The target is a bacterial acyltransferase.

Target sequence: MFRLKQFLYRNHYAKSMANSLYVYLIFLFHAVVNWLPGGVRVAFFRILLQQCGRHVFFDHNIYIKLPWLVSIGDSVVLNRGVEIYSDFFSKSMVRIGSGVRLAPNVQIHASGHELDSGEYLHQGAEVVIGSDVWVGASAIILSGVTIGEGCVVAAGSVVTESIPPYSLAAGVPAVVKKSISVVGNEL

Starting minibinder: SSAEEKRERLLEMLERSKERAERTGSDRAYAEYGAIRTAARILLPQDDLDEAYYEEVVEFYREGQ

This is the structural model for those sequences.
């Protein structure tokens, strides 16, 4: 009993110091890359991301809390102020397809807390953004949402439920407003 | 402006962003071209062009100049 308490105390202290170091290092990483030219900034993000395709642009003030839980395809734009949050305990992924544009101040939350039981429980779930999706400025995408291929999410929307492919969604909460017809690859 | 004028402008933005990407070879220019191409594929077939989305695409293009 006494030896177990000492082991747990030392282990807790070491975890607290490790957490503090991570928080500092990830803050420093974001501060540094924010000063770098875009091409160099992307190169540094590629080191930490789970996957990052070609022809990617990260604007200034991007924040990716747990980059190894984020996958990004080809031809992706993250505009100024985009924030991506995953959950460490559930290891919730954020997957972003190819040809995606996230407009300024878009937030993606693959993290969250359940309040149904009267307790705060960590409850992250994967967020998937399909290929050829345009997410308008200041839109918020919540945990467990899949945005289908070819969708447009209107500016200022809060997406609480998955959106089927080839749809325009808008509002708080976002709802599908219409279906989208898409011209083929000839463009 | 009419929907026809907006379609013509959208096609012009698409062609100019493609030319810029090919000329510079930069990842940023290709990413921006990709976003304009996605927008064009969505907007061009619409009978009633989504005005709010079109204006957002114009602003995005303008900022990339």
């Amino acid at each position: 009993m006494f030896r177990l308490k000492q082991f747990l105390y030392r282990n807790h202290y070491a975890k607290s110091m490790a957490n503090s170091l991570y928080v500092y290092l990830i803050f420093l990483f974001h501060a540094v890359v924010n000063w770098l030219p875009g091409g160099v900034r992307v190169a540094f993000f590629r080191i930490l991301l789970q996957q990052c395709g070609r022809h990617v642009f990260f604007d200034h003030n991007i924040y990716i809390k747990l980059p190894w839980l984020v996958s990004i395809g080809d031809s992706v734009v993250l505009n100024r102020g985009v924030e991506i949050y995953s959950d460490f305990f559930s290891k919730s992924m954020v997957r972003i397809g190819s040809g995606v544009r996230l407009a300024p101040n878009v937030q993606i939350h693959a993290s969250g807390h359940e309040l149904d039981s009267g307790e705060y429980l960590h409850q992250g779930a994967e967020v998937v953004i399909g290929s050829d999706v345009w997410v308008g400025a200041s839109a918020i995408i919540l945990s467990g949402v899949t945005i289908g291929e070819g969708c447009v999410v209107a500016a200022g929307s809060v997406v609480t439920e998955s959106i089927p492919p080839y749809s325009l969604a808008a509002g708080v909460p976002a709802v599908v407003k219409k279906s989208i017809s898409v011209v083929g690859n000839e463009l | 402006s009419s929907a026809e004028e907006k379609r013509e402008r959208l096609l012009e933005m698409l062609e100019r962003s493609k030319e810029r990407a090919e000329r510079t070879g930069s990842d940023r220019a290709y990413a921006e071209y990709g976003a304009i191409r996605t927008a064009a594929r969505i907007l061009l077939p619409q009978d009633d062009l989504d005005e709010a989305y079109y204006e957002e695409v114009v602003e995005f293009y303008r900022e990339g100049q």

Every structure and effect described here comes from computational prediction, not measurement.

Round 1 changes the binder with R28→W and Q46→W, and the call is that predicted binding is sharply down. In the starting design, R28 rests against target F57, while Q46, in a loop, grazes target K178. With both tryptophans, the binder cannot be placed reliably, and neither change can be blamed alone. The starting design remains the current lead.

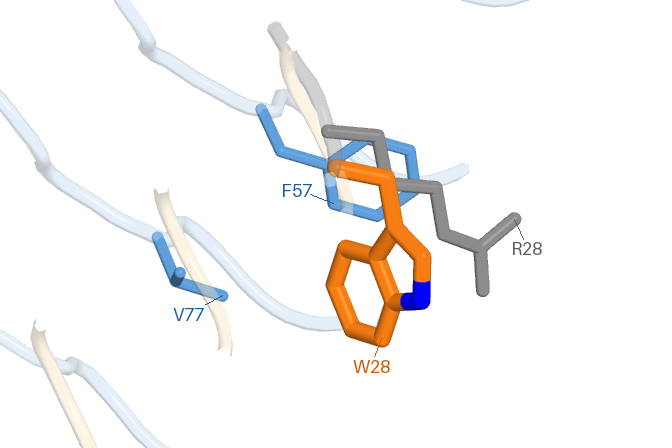
R28→W beside target F57 and V77, with the old side chain gray, the new one orange and target residues blue. These views use one predicted model apiece and draw its polar contacts as dashes; the text counts only contacts that most of the models share.

In round 2, D27→Y is predicted to weaken binding greatly. D27, on the binder's second helix, lies against target H55 and hydrogen-bonds to it. The tyrosine variant has no dependable pose, suggesting that a short carboxylate suits this histidine better than a bulky ring does.

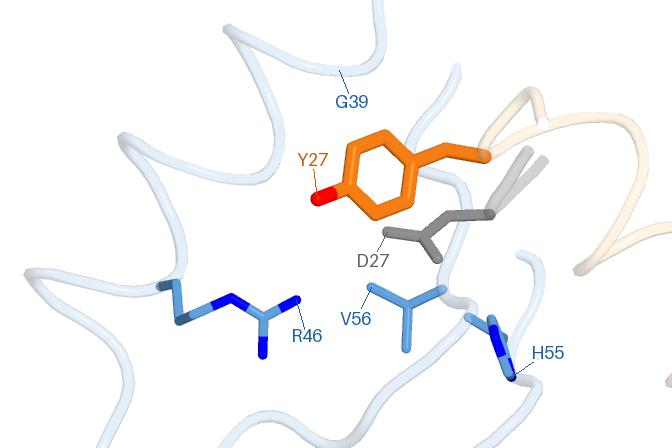
D27→Y with target G39, R46, H55 and V56.

Round 3 compares E32→R with the current lead, and the computed outcome is negative for binding. Either side chain only brushes target V77, but elsewhere binder P45 loses its contact with target V182. Reversing the charge may shift the helix, though the local contacts do not explain the loss.

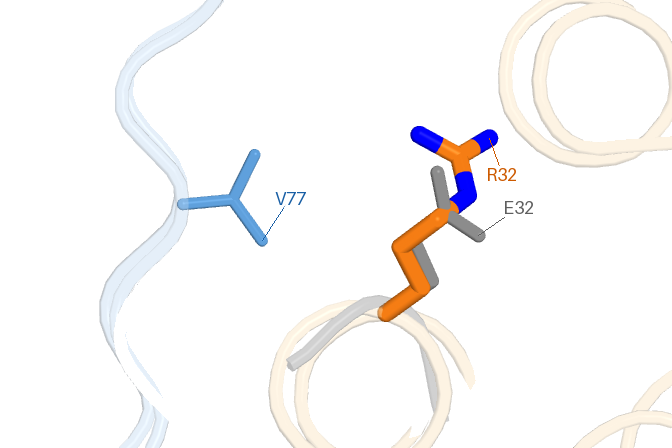
E32→R near target V77.

Round 4 examines L14→V, and the predicted result is rough parity with the current lead. From the first helix, L14 reaches target L187; the shorter valine makes no lasting contact. Binder A31, T38 and P45 also lose contacts, apparently at little cost. The change is not kept.

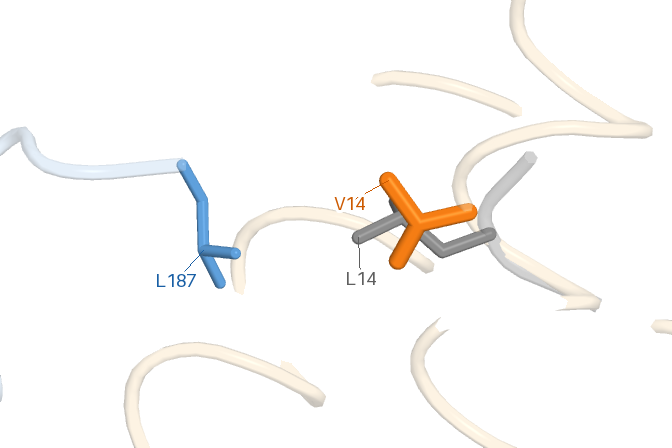
L14→V near target L187.

In round 5, there is reason to expect that L44→M, Q46→G and E56→N together make binding much weaker. Beforehand, L44 touches target L187, while E56, on the third helix, forms a salt bridge with target R101 and a hydrogen bond with target W134. Afterward, no reliable pose emerges. Neutral asparagine cannot supply that salt bridge, a plausible cause, although the other changes may contribute.

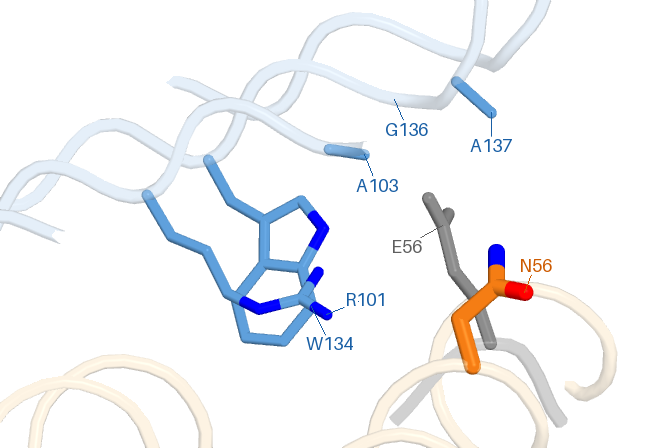
E56→N among target R101, A103, W134, G136 and A137.

Here is the call for round 6, A31→S with R41→K: predicted binding is far down. Serine keeps alanine's contact with target V56 but loses target F57. Lysine preserves the salt bridge to target D132, yet gives up arginine's hydrogen bonds to the target's V183 backbone and its packing against L187. Binder P45 also parts from target S181. The two effects cannot be separated, but conserving a charge clearly need not conserve a residue's other contacts.

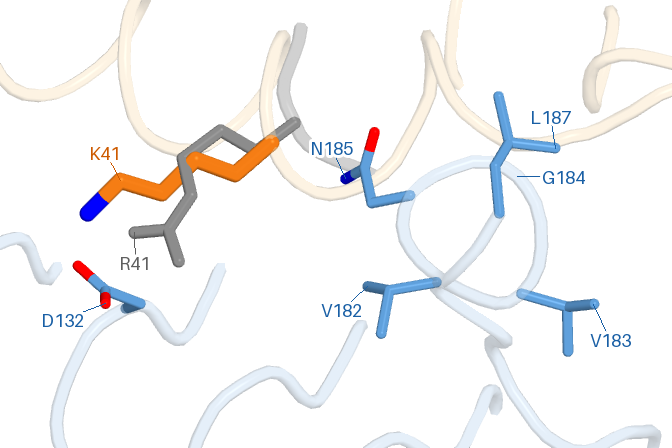
R41→K with target D132, V182, V183, G184, N185 and L187.

In round 7, F60→W is predicted to weaken binding severely. On the third helix, F60 nestles against target V77, R101 and W134, whereas tryptophan retains only R101. The larger ring probably fits this site poorly.

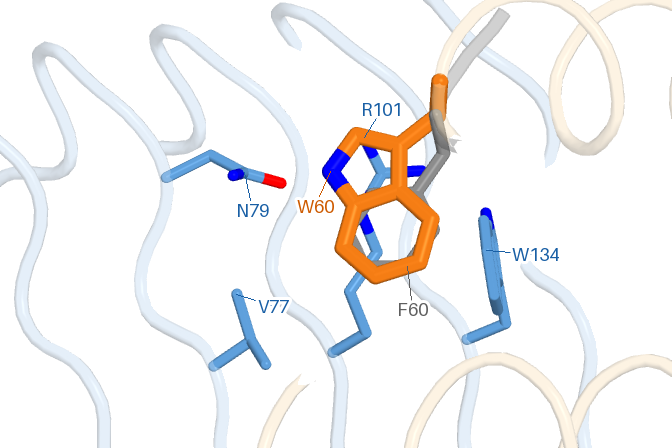
F60→W among target V77, N79, R101 and W134.

Round 8 sets F60→Y against the current lead, with a strongly negative computed outcome. Adding just a hydroxyl to the ring that meets target V77, R101 and W134 leaves the binder without a trustworthy placement. Together with the tryptophan result, this suggests a site with little tolerance for extra size or polarity.

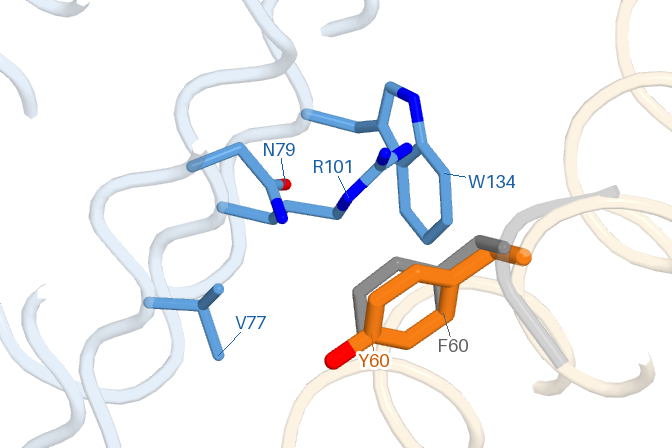
F60→Y among target V77, N79, R101 and W134.

Round 9 examines Q46→N with G64→S, and the predicted result is a gain over the current lead. Where glutamine skimmed target K178, asparagine settles against target I180 and S181 and hydrogen-bonds to the S181 backbone. Nearby, binder D48 gains a backbone hydrogen bond to target K178. Position 64 has no stable target contact either way, so the loop is the likelier source, though neither change is tested alone. Both carry forward into the new lead.

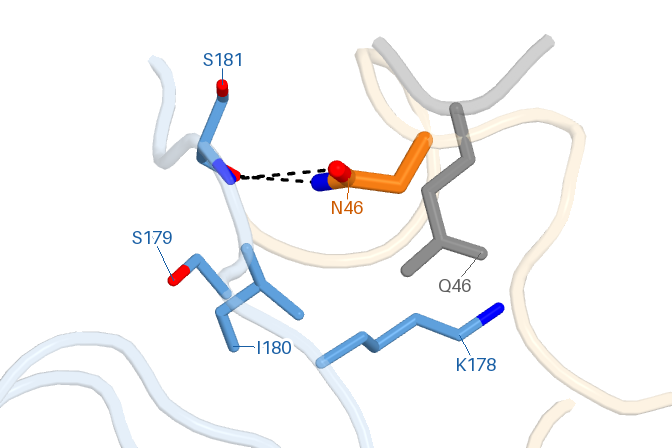
Q46→N beside target K178, S179, I180 and S181.

In round 10, Y30→R, E32→H and T38→I are expected to make binding weaker. Binder position 30 still meets target H55, and H32 now leans on target F57. Isoleucine touches target G99 and D132 but lacks threonine's hydroxyl, and the hydrogen bond to the G99 backbone disappears. That may matter, as may losing the ring at position 30.

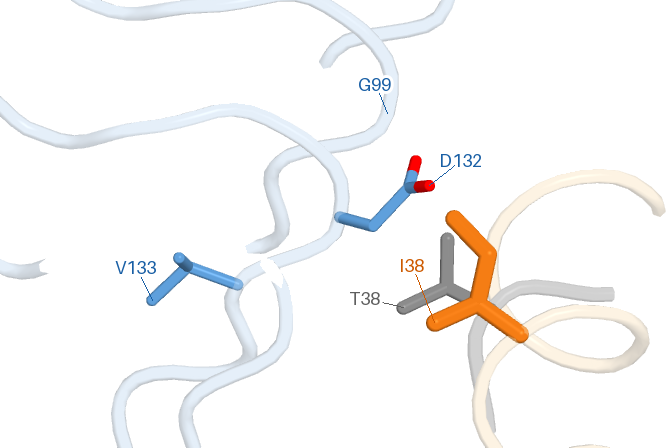
T38→I with target G99, D132 and V133.

For round 11, R28→W, A31→Q and F60→I, the call is that predicted binding is steeply down. The original residues cover target V56, F57, V77, R101 and W134; the variant finds no convincing pose. Glutamine may crowd the space where alanine fits, and isoleucine cannot reproduce a flat ring, but their individual effects are unresolved.

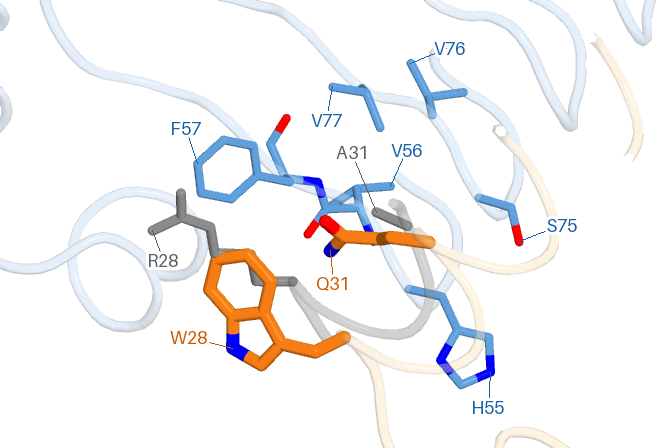
A31→Q and R28→W with target H55, V56, F57, S75, V76 and V77.

In round 12, L44→R is predicted to weaken binding. Leucine's packing against target L187 gives way to a hydrogen bond with target S181. New contacts appear, including a salt bridge from binder D50 to target K178, but binder R37 and R41 lose hydrogen bonds to the target backbone at N185 and V183. The additions apparently fail to offset a looser hold on the target's tail.

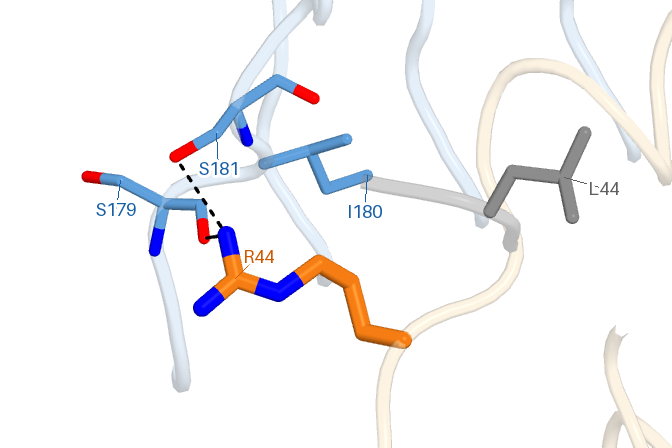
L44→R near target S179, I180 and S181, with the old binder laid onto the new pose.

Round 13 compares Y30→A with the current lead, and the computed outcome is unfavorable for binding. Both residues touch target H55, but a methyl group offers much less surface than an aromatic ring, which probably accounts for the loss.

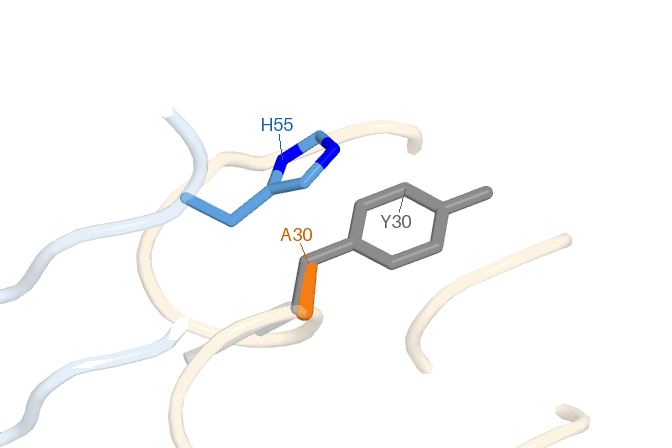
Y30→A beside target H55.

Round 14 examines Y53→F, and the modelled result is a gain in binding. Both rings sit on the third helix against target W134 and V152, so the contacts alone do not explain it. Removing the hydroxyl may avoid the cost of burying a polar group against nonpolar neighbors. F53 joins the current lead.

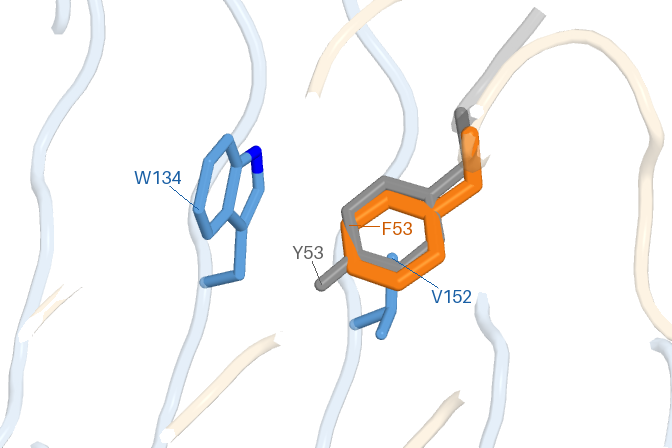
Y53→F against target W134 and V152.

In round 15, there is reason to expect that R28→S with E56→L makes binding far weaker. Serine still touches target F57, but leucine scarcely reaches target R101 and W134, forfeiting the salt bridge and hydrogen bond. This echoes round 5 and points toward a need for glutamate, although E56 is never changed alone.

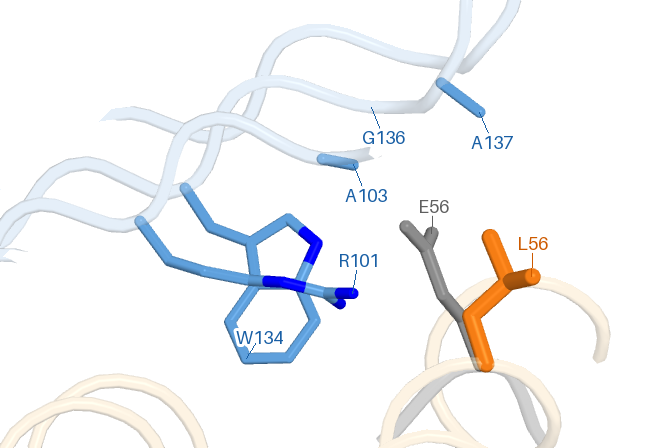
E56→L among target R101, A103, W134, G136 and A137.

The call for round 16, N46→D, is that predicted binding is about flat. Aspartate exchanges asparagine's contacts with target I180 and S181 for a salt bridge to target K178. Binder T38 and D50 gain packing contacts while binder L49 loses one. The trade appears even, and the current lead keeps N46.

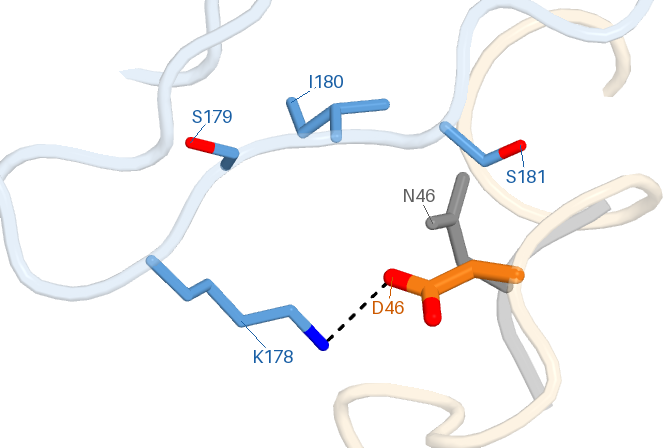
N46→D beside target K178, S179, I180 and S181.

In round 17, Y30→W, I42→P and P45→G together are predicted to strengthen binding. W30 stays against target H55, P42 keeps isoleucine's contacts with target V152 and I180, and G45 largely withdraws from target S181 and V183. Binder L49 gains packing with target L168 and a backbone hydrogen bond to target K178. Binder T38 reaches target V133, while binder A31 loses target F57. Moving the proline may reshape the end of the second helix and the following loop, and tryptophan may cover H55 better, but no change is isolated. All three are kept.

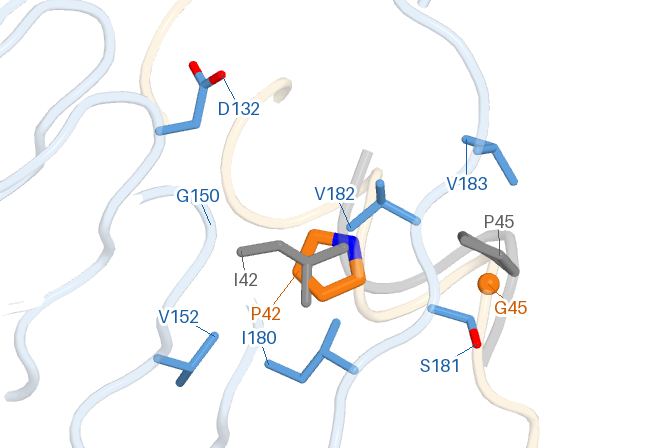
I42→P and P45→G with target D132, G150, V152, I180, S181, V182 and V183.

The best design overall carries Y30→W, I42→P, P45→G, Q46→N, Y53→F and G64→S. Its interface is modelled with confidence, and it is predicted to bind far better than the start.

Final sequence: SSAEEKRERLLEMLERSKERAERTGSDRAWAEYGAIRTAARPLLGNDDLDEAFYEEVVEFYRESQ

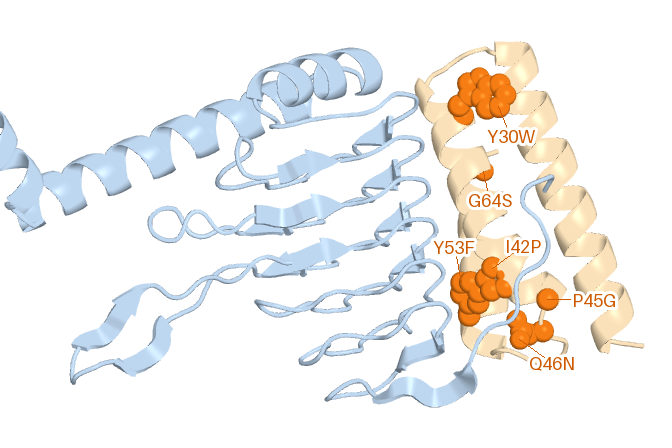
The final complex, with the target pale blue, the binder pale orange and side chains that differ from the start as orange spheres.

The predictions favor a binder whose third helix surrounds target W134 and R101, with phenylalanine at positions 53 and 60, nonpolar V57 alongside, and glutamate at 56 for the salt bridge and hydrogen bonds. On the second helix, they favor D27 and a large aromatic residue at 30 beside target H55. Combined changes suggest, less firmly, keeping a small alanine at 31, threonine at 38 for the target's G99 backbone, and arginine at 41 for target D132.

Toward the target's tail, the predictions favor binder L44 against target L187, a short polar side chain such as asparagine or aspartate at 46, and a loop whose backbone can hydrogen-bond to target K178. Binder P42 and G45 are supported only as a set with W30. The predictions argue against tyrosine at binder position 27, alanine at 30, arginine at 32 or 44, a ring hydroxyl at 53 or 60, tryptophan at 60, and probably removing the negative charge at 56.